Researcher: This site on a DUF6265 domain-containing protein from a Flavobacteriales bacterium mixes hydrophobic strands with acidic side chains, so a binder must cover greasy surface without stranding charges.

The target is: MKNLFVLFVAFSFICSCAETDEMQFVKKLGGKWASEENENSRFFEEWEVLTNGNLRGKGFLLSDGVDTTVSEELKIEKIKNEIFYVATVKNENNNQPVKFLLVENDSQHLVFENKLHDFPQRIKYFFLSERELKVVVEGEYKGQNESNEMLLGKW

The starting 71-residue minibinder is: ERILELEREDDGVRYYSFRFRFPRTGAVIRMRFSYDPRTGRFKLLKVESDDPVAVYPVVRLFREVVEEVRQ

A model of the two together, with the target as the first chain:
């Protein structure tokens, strides 16, 4: 007598309700990214994925290996049900942070927007590959809608 | 307001200051840079801004002033 023991493996495909990590594509920014050199200057954008899932970063220009920019402190963080790109000037006593709302969020690109800013009003990231990131910034500049793009490689 | 000034010349190298005020927010970007006309090389020396997202406009503005000085 060998009865087939039909184990009801409780096949919990755990419902994916908790699995919509709205930060999952933002986390692809993690790492060090650099432009090609232009006029003896190279643009860098660096992001660290924190243990809480938020990001901390900075953007800067090196000229002949010297950081020439004011230190900017960047964050990408979830606040309630929204995700923000937040910039502050380091050591400012009375400047408010500038926030950009994440308005497009998918595996191929991110769009952060602040319609009240001068330039940029939109910061767009396009994930071209694991090693190539296109940054497009757009906004009102000298009375016209302007757009600039930079290609960044993994550094 | 957009002001480009030659501040000094030292050993044939020209030193400039540049200031730009954004009209909506009133934010100011200041850049200091040098140009050596013998080599054609520019060097960005210092950036100051009260706008916390300054790096993107600085990249744009520096390109513009390079083109202006090079002429």
């Amino acid at each position: 007598m060998k009865n087939l023991f039909v184990l009801f493996v409780a096949f919990s495909f755990i419902c994916s309700c908790a699995e919509t990590d709205e930060m999952q594509f933002v986390k692809k920014l993690g790492g060090k990214w650099a432009s090609e050199e232009n006029e003896n200057s190279r643009f860098f954008e660096e992001w660290e994925v924190l243990t809480n899932g938020n990001l901390r970063g900075k953007g800067f220009l090196l000229s002949d290996g010297v950081d020439t920019t004011v230190s900017e402190e960047l964050k990408i963080e979830k606040i309630k049900n929204e995700i923000f790109y937040v910039a502050t000037v380091k050591n400012e006593n009375n400047n408010q942070p500038v926030k950009f709302l994440l308005v497009e969020n998918d595996s191929q690109h991110l769009v952060f927007e602040n319609k009240l800013h001068d330039f940029p009003q939109r910061i767009k990231y396009f994930f071209l590959s694991e090693r190539e990131l296109k940054v497009v910034v757009e906004g009102e500049y000298k009375g016209q809608n302007e757009s600039n793009e930079m290609l960044l490689g993994k550094w | 307001e957009r002001i480009l000034e030659l501040e000094r010349e030292d050993d044939g190298v020209r030193y400039y200051s540049f200031r730009f005020r954004f009209p909506r927010t009133g934010a100011v970007i200041r850049m200091r840079f040098s140009y050596d006309p013998r080599t054609g090389r520019f060097k960005l020396l210092k950036v100051e801004s009260d706008d916390p997202v300054a790096v993107y406009p600085v990249v744009r503005l520096f390109r513009e002033v390079v083109e202006e000085v090079r002429q």

Modeller: All structures and binding outcomes here are computed, not measured. Each trial mutates the baseline, the best binder so far, and only gains carry forward.

Researcher: Would Leu45Phe+Pro52Phe+Leu61Ile make the binder better?

Modeller: Probably not; it looks far worse. Phe52 gives up proline's packing against target Thr88 and Val89 and reaches Glu72, Phe100 and His117. The other mutations keep similar contacts, so the ring may be too bulky, though it isn't tested alone.

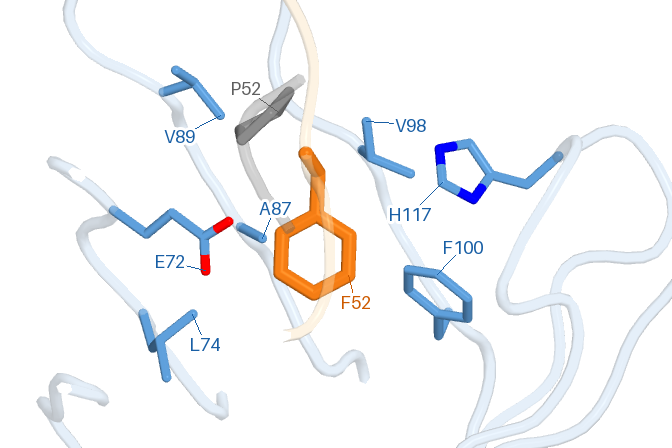
Pro52Phe, old side chain gray and new orange, with target Glu72, Phe100 and His117 in blue. In every panel, a dashed line is a polar contact in that particular model; the text counts only contacts that most of the models share.

Researcher: What would you expect from Phe20Arg+Arg24Lys+Val55Ile+Arg60Phe?

Modeller: Expect stronger binding, probably; this becomes the baseline. Phe60 trades a salt bridge to target Glu146 for aromatic packing against Phe119, and Ile55 reaches target Gly59. Lys24 holds target Asp118 but loses other polar links. Better hydrophobic coverage may outweigh those losses.

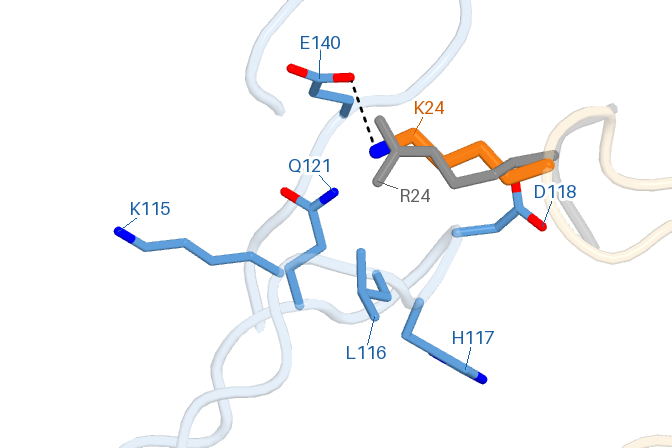
Arg24Lys beside target Lys115, Asp118 and Glu140.

Researcher: Gain, loss or no change from Phe42Tyr+Ile55Leu+Glu64Ala?

Modeller: A large predicted loss. Ala64 forfeits a hydrogen bond to target Tyr141 and a salt bridge to Lys142. Leu55 keeps its neighbours with a different shape, and Tyr42 stays peripheral. Any of them could contribute.

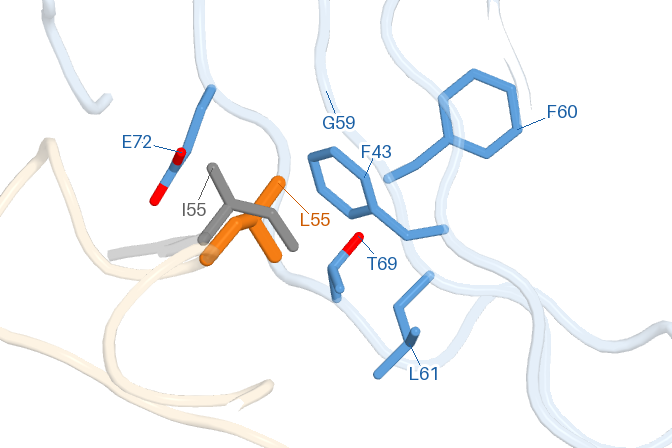
Ile55Leu beside target Phe43, Gly59 and Phe60.

Researcher: Is Arg2Glu+Pro52Asn+Glu64Arg worth synthesizing for tighter binding?

Modeller: Likely yes; predicted binding improves, making this the baseline. Glu2 takes over the bonds to target Tyr141 and Lys142 from binder position 64, where arginine now rests against that tyrosine. Asn52 hydrogen-bonds to the target backbone at Val89 and Gln96, offering donors that proline lacks.

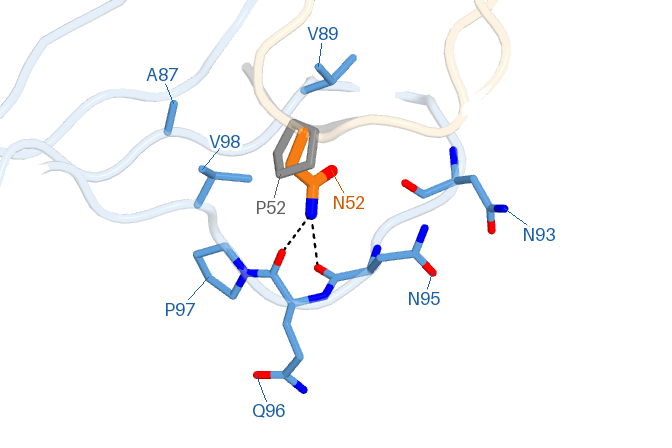
Pro52Asn beside target Val89 and Gln96.

Researcher: Does Lys43Arg+Ile55Val+Tyr56Phe+Val59Ile tend to improve or spoil binding?

Modeller: It is predicted to spoil it badly. Phe56 keeps the ring's packing but loses the hydroxyl's bonds to target Glu45 and Tyr125, perhaps leaving them covered and unsatisfied. The other mutations largely preserve their contacts.

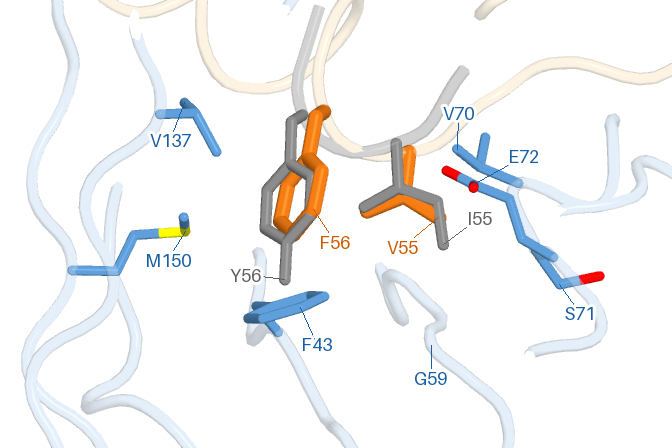
Tyr56Phe+Ile55Val beside target Phe43, Glu72 and Val137.

Researcher: Does binding go down after Phe22Tyr+Val47Ser+Arg70Asn?

Modeller: Yes, predicted binding drops. Ser47 loses valine's packing against target Thr69 and Val70, and Asn70 loses the salt bridge to target Glu39. Tyr22 adds contact with target Phe119, apparently without compensating.

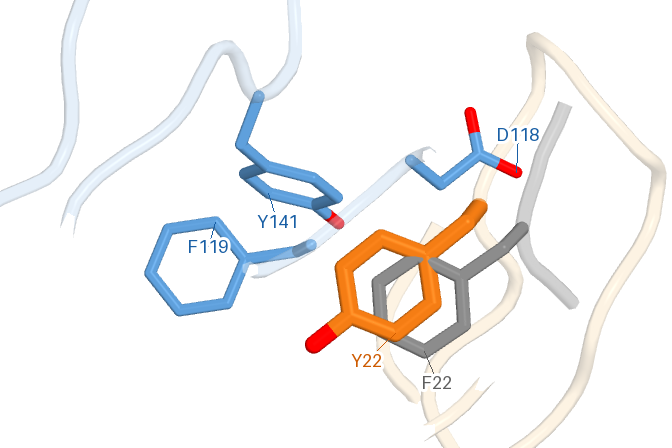
Phe22Tyr beside target Asp118, Phe119 and Tyr141.

Researcher: Would Glu48Phe+Tyr56Ile+Val58Asn improve the binder?

Modeller: Probably not; it looks much worse. The binder shifts, and Ile56 leaves the pocket lined by target Ile123, Val135 and Val137, suggesting a lost anchor. Asn58 bonds to the backbone of target Phe119, while binder Phe48 finds no lasting partner.

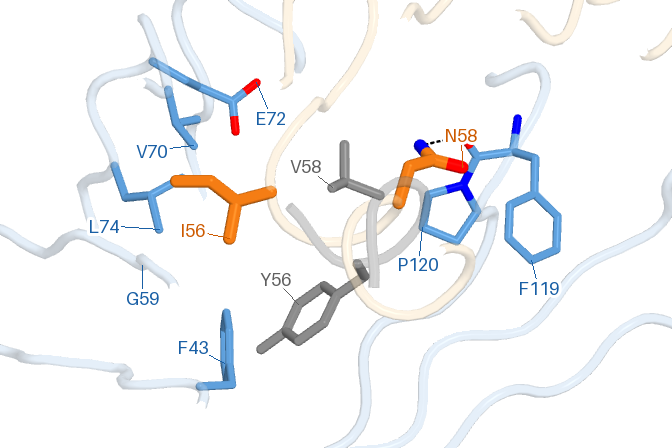
Tyr56Ile+Val58Asn near target Phe43, Glu72 and Phe119, with the old binder laid onto the new pose.

Researcher: What should I expect from Phe22Tyr+Ile55Met+Val59Leu+Arg63Leu?

Modeller: Expect much weaker binding. Leu63 cannot replace arginine's hydrogen bonds to target Asn148 and Glu149, and Met55 loses target Gly59 and Phe60. Those losses may outweigh the extra aromatic neighbours that binder Tyr22 and Leu59 acquire.

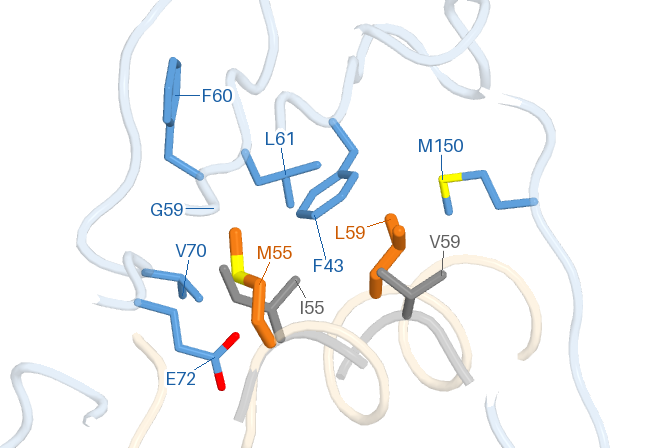
Ile55Met+Val59Leu beside target Phe43, Leu61 and Met150.

Researcher: Gain, loss or no change from Leu45Asp?

Modeller: A predicted gain, so Asp45 joins the baseline. Both side chains only graze target Thr69, so direct contacts don't explain it. Binder Lys43 gains a salt bridge to target Asp67, hinting at an indirect effect.

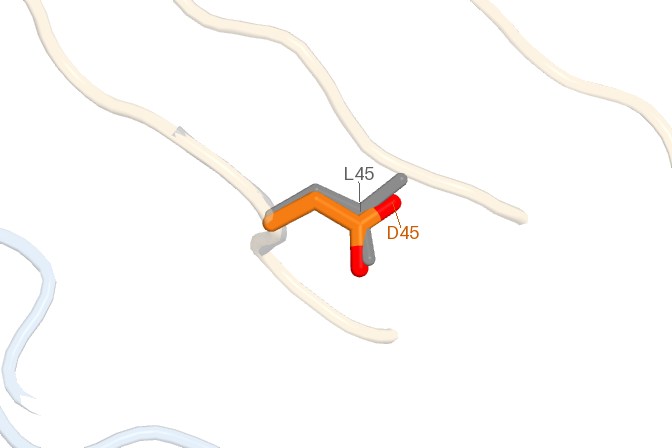
Leu45Asp, with no target residue close enough to draw.

Researcher: Is Lys43Arg+Leu44Phe+Phe60Trp+Arg70Gln worth making?

Modeller: No, it is predicted to bind far worse. Salt bridges disappear from binder position 43 to target Asp64 and Asp67, and from 70 to target Glu39. Phe44 adds packing and Trp60 loses target Tyr141. Poorer charge pairing is a plausible cause.

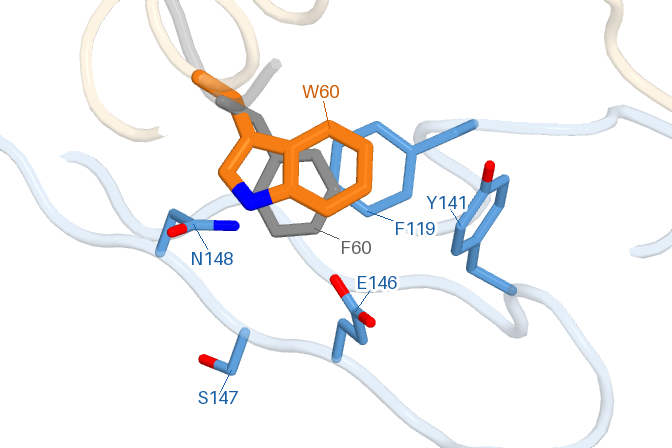
Phe60Trp beside target Phe119, Tyr141 and Asn148.

Researcher: Does Lys24Arg+Asn52Pro+Pro57Ser+Arg64Glu improve or spoil binding?

Modeller: Neither, the prediction suggests. Arg24 keeps lysine's contacts, Pro52 exchanges hydrogen bonds for packing, and Ser57 does the reverse at target Phe119. Glu64 loses target Tyr141 and Glu146. These trades may cancel.

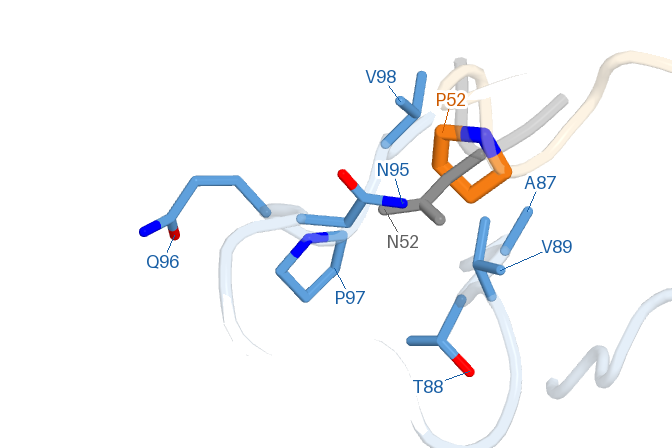
Asn52Pro beside target Thr88, Val89 and Val98.

Researcher: Does binding fall with Asp51Pro+Asn52Gln+Phe60Leu?

Modeller: Yes, modelled binding falls sharply. Pro51 loses the hydrogen bond to target His117, Gln52 loses those to target Asn95 and Gln96, and Leu60 no longer reaches target Phe119 or Tyr141. Their shares can't be separated.

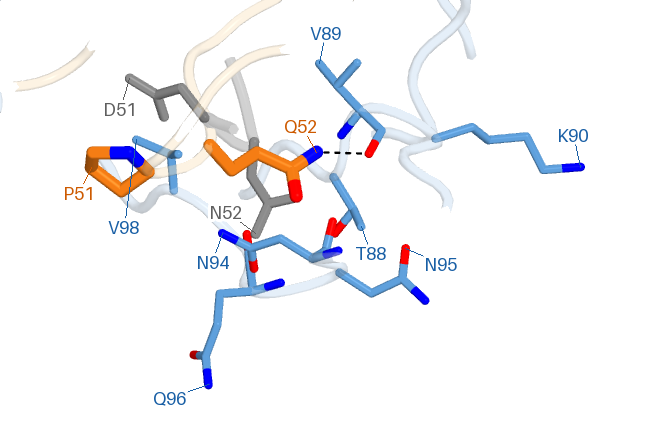
Asn52Gln+Asp51Pro beside target Val89, Asn95 and Gln96.

Researcher: Would Val53Tyr make it better?

Modeller: Probably not; it looks worse. Tyrosine meets the same target residues as valine: Val98, Phe100, His117 and Pro120. Binder Asn52 loses its bond to target Val89, so the added bulk may distort the loop.

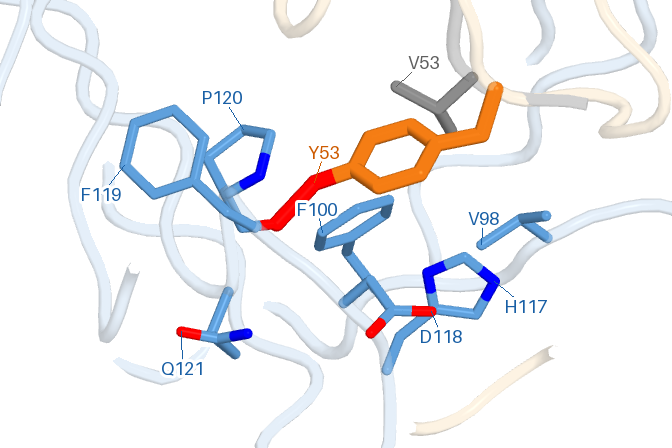
Val53Tyr beside target Val98, Phe100 and His117.

Researcher: What would you expect from Asp51Gly?

Modeller: Expect far weaker binding. Glycine removes both the hydrogen bond and the packing with target His117, and may also loosen the binder's loop. As a lone mutation, it points directly to Asp51's importance.

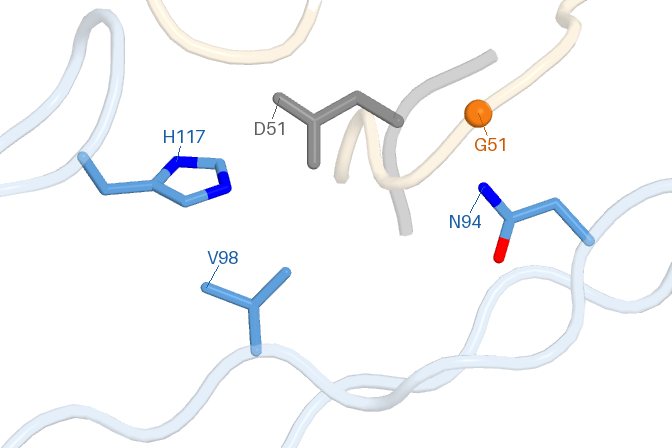
Asp51Gly beside target Asn94, Val98 and His117.

Researcher: Gain, loss or no change from Asn52Ala+Tyr56Phe+Arg64Glu?

Modeller: A large predicted loss. Ala52 gives up bonds to the target backbone, Glu64 disengages, and Phe56 again cannot bond to target Glu45 and Tyr125. Binder positions 52 and 64 tolerate change in an earlier combination, so I suspect the missing hydroxyl.

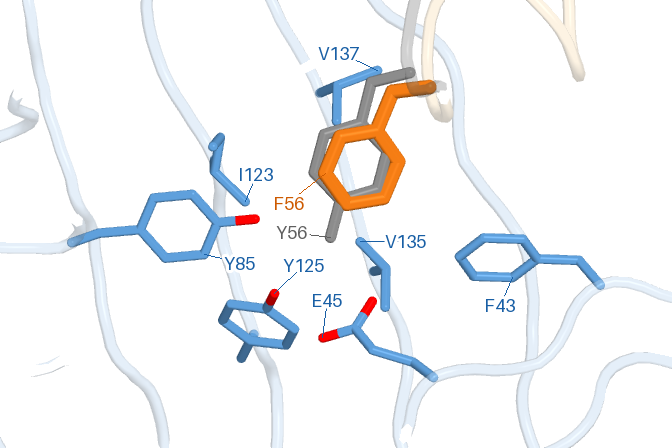
Tyr56Phe beside target Phe43, Glu45 and Tyr125.

Researcher: Is Glu2Arg+Asp10Glu+Arg20Tyr+Ala54Asn worth synthesizing?

Modeller: No, predicted binding is much weaker. Arg2 puts a like charge beside target Lys142 in place of a salt bridge, which probably hurts. Asn54 still bonds to target Glu72, Tyr20 still meets target Tyr141, and binder Glu10 stays off the interface.

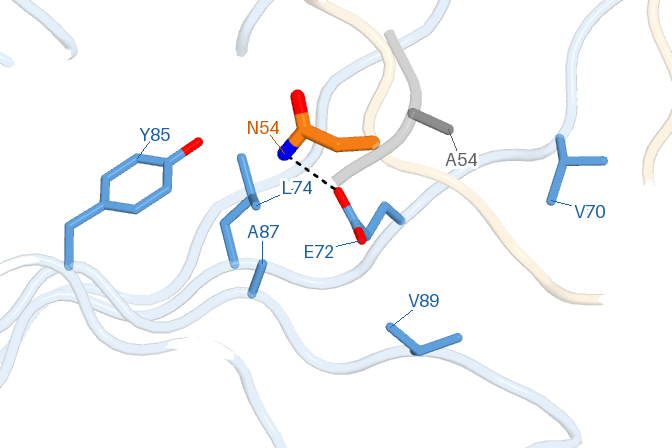
Ala54Asn beside target Glu72, Tyr85 and Ala87.

Researcher: Does Glu2Met+Phe62Leu+Val66Ile help or spoil binding?

Modeller: It is predicted to spoil it severely. Met2 loses the bonds to target Tyr141 and Lys142. Binder position 62 remains marginal and Ile66 keeps target Glu39, so the lost charge is the most visible suspect.

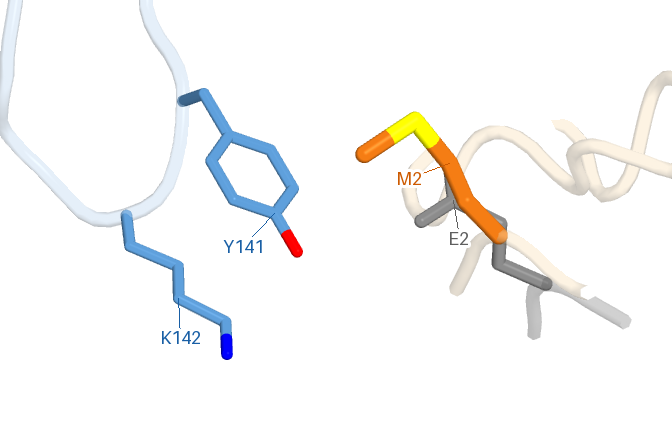
Glu2Met beside target Tyr141 and Lys142.

Researcher: Does binding go down after Val47Ser+Ala54Val+Tyr56Trp?

Modeller: Yes, computed binding declines. Trp56 retains most of the pocket packing but not the bonds to target Glu45 and Tyr125. Val54 swaps its backbone bond to target Glu72 for packing, while Ser47 swaps packing for a backbone bond. A larger ring seems no substitute for the hydroxyl.

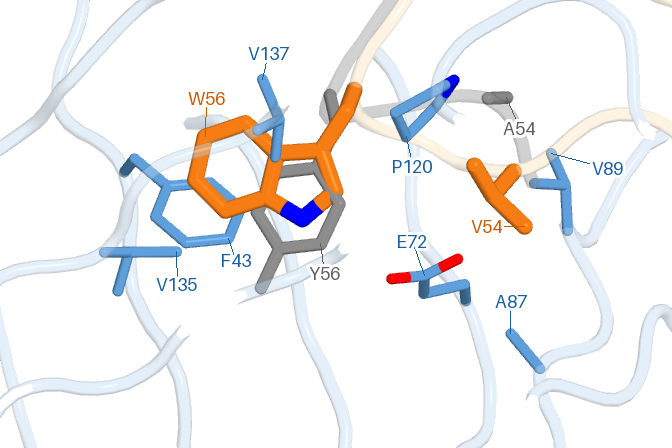
Tyr56Trp+Ala54Val beside target Phe43, Glu72 and Pro120.

Researcher: Would Lys43Arg+Ile55Val+Val59Ile make the binder better?

Modeller: Probably not; it looks unchanged. Arg43 keeps the salt bridges, Val55 loses some packing, and Ile59 adds target Phe43 and Met150. These same mutations fare far worse with Tyr56Phe, which implicates the hydroxyl, although that earlier baseline lacks Asp45.

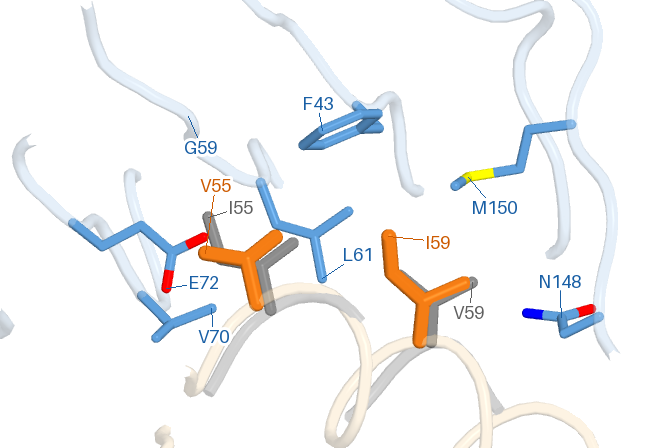
Ile55Val+Val59Ile beside target Phe43, Leu61 and Met150.

Researcher: Which design is best overall?

Modeller: The one carrying Arg2Glu+Phe20Arg+Arg24Lys+Leu45Asp+Pro52Asn+Val55Ile+Arg60Phe+Glu64Arg, predicted to bind far better than the start.

Its sequence is: EEILELEREDDGVRYYSFRRRFPKTGAVIRMRFSYDPRTGRFKLDKVESDDNVAIYPVVFLFRRVVEEVRQ

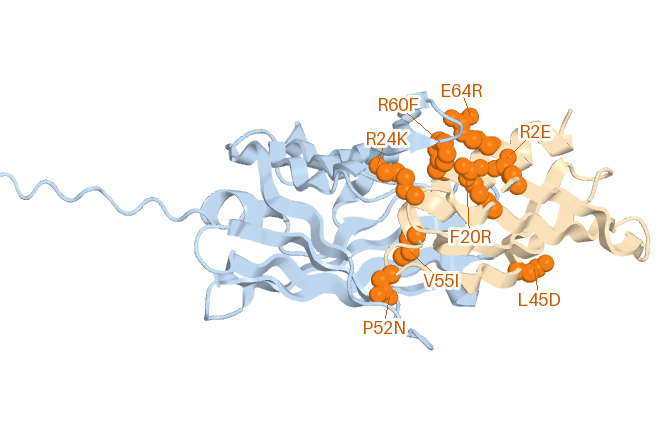
The final complex, target pale blue and binder pale orange, with side chains that differ from the start as orange spheres.

Researcher: What does this target want from a binder?

Modeller: The predictions favor tyrosine at binder position 56, with its ring in the hydrophobic pocket and its hydroxyl paired with target Glu45 and Tyr125. Nearby they favor isoleucine or valine at 55, and phenylalanine at 60 against target Phe119 and Tyr141. In the binder's preceding loop, they favor Asp51 facing target His117, a compact Val53, and Asn52 bonding to the target backbone, though proline there is tolerated in one combination.

At the rim, they favor complementary charges: Glu2 for target Lys142, and basic side chains at binder positions 43 and 70 for the target's acidic loops. That evidence comes from combined mutations, whereas binder Asp45 helps alone for unclear reasons. They argue against removing the hydroxyl at 56, stripping the side chain at 51, putting a large ring at 53 or breaking those rim salt bridges.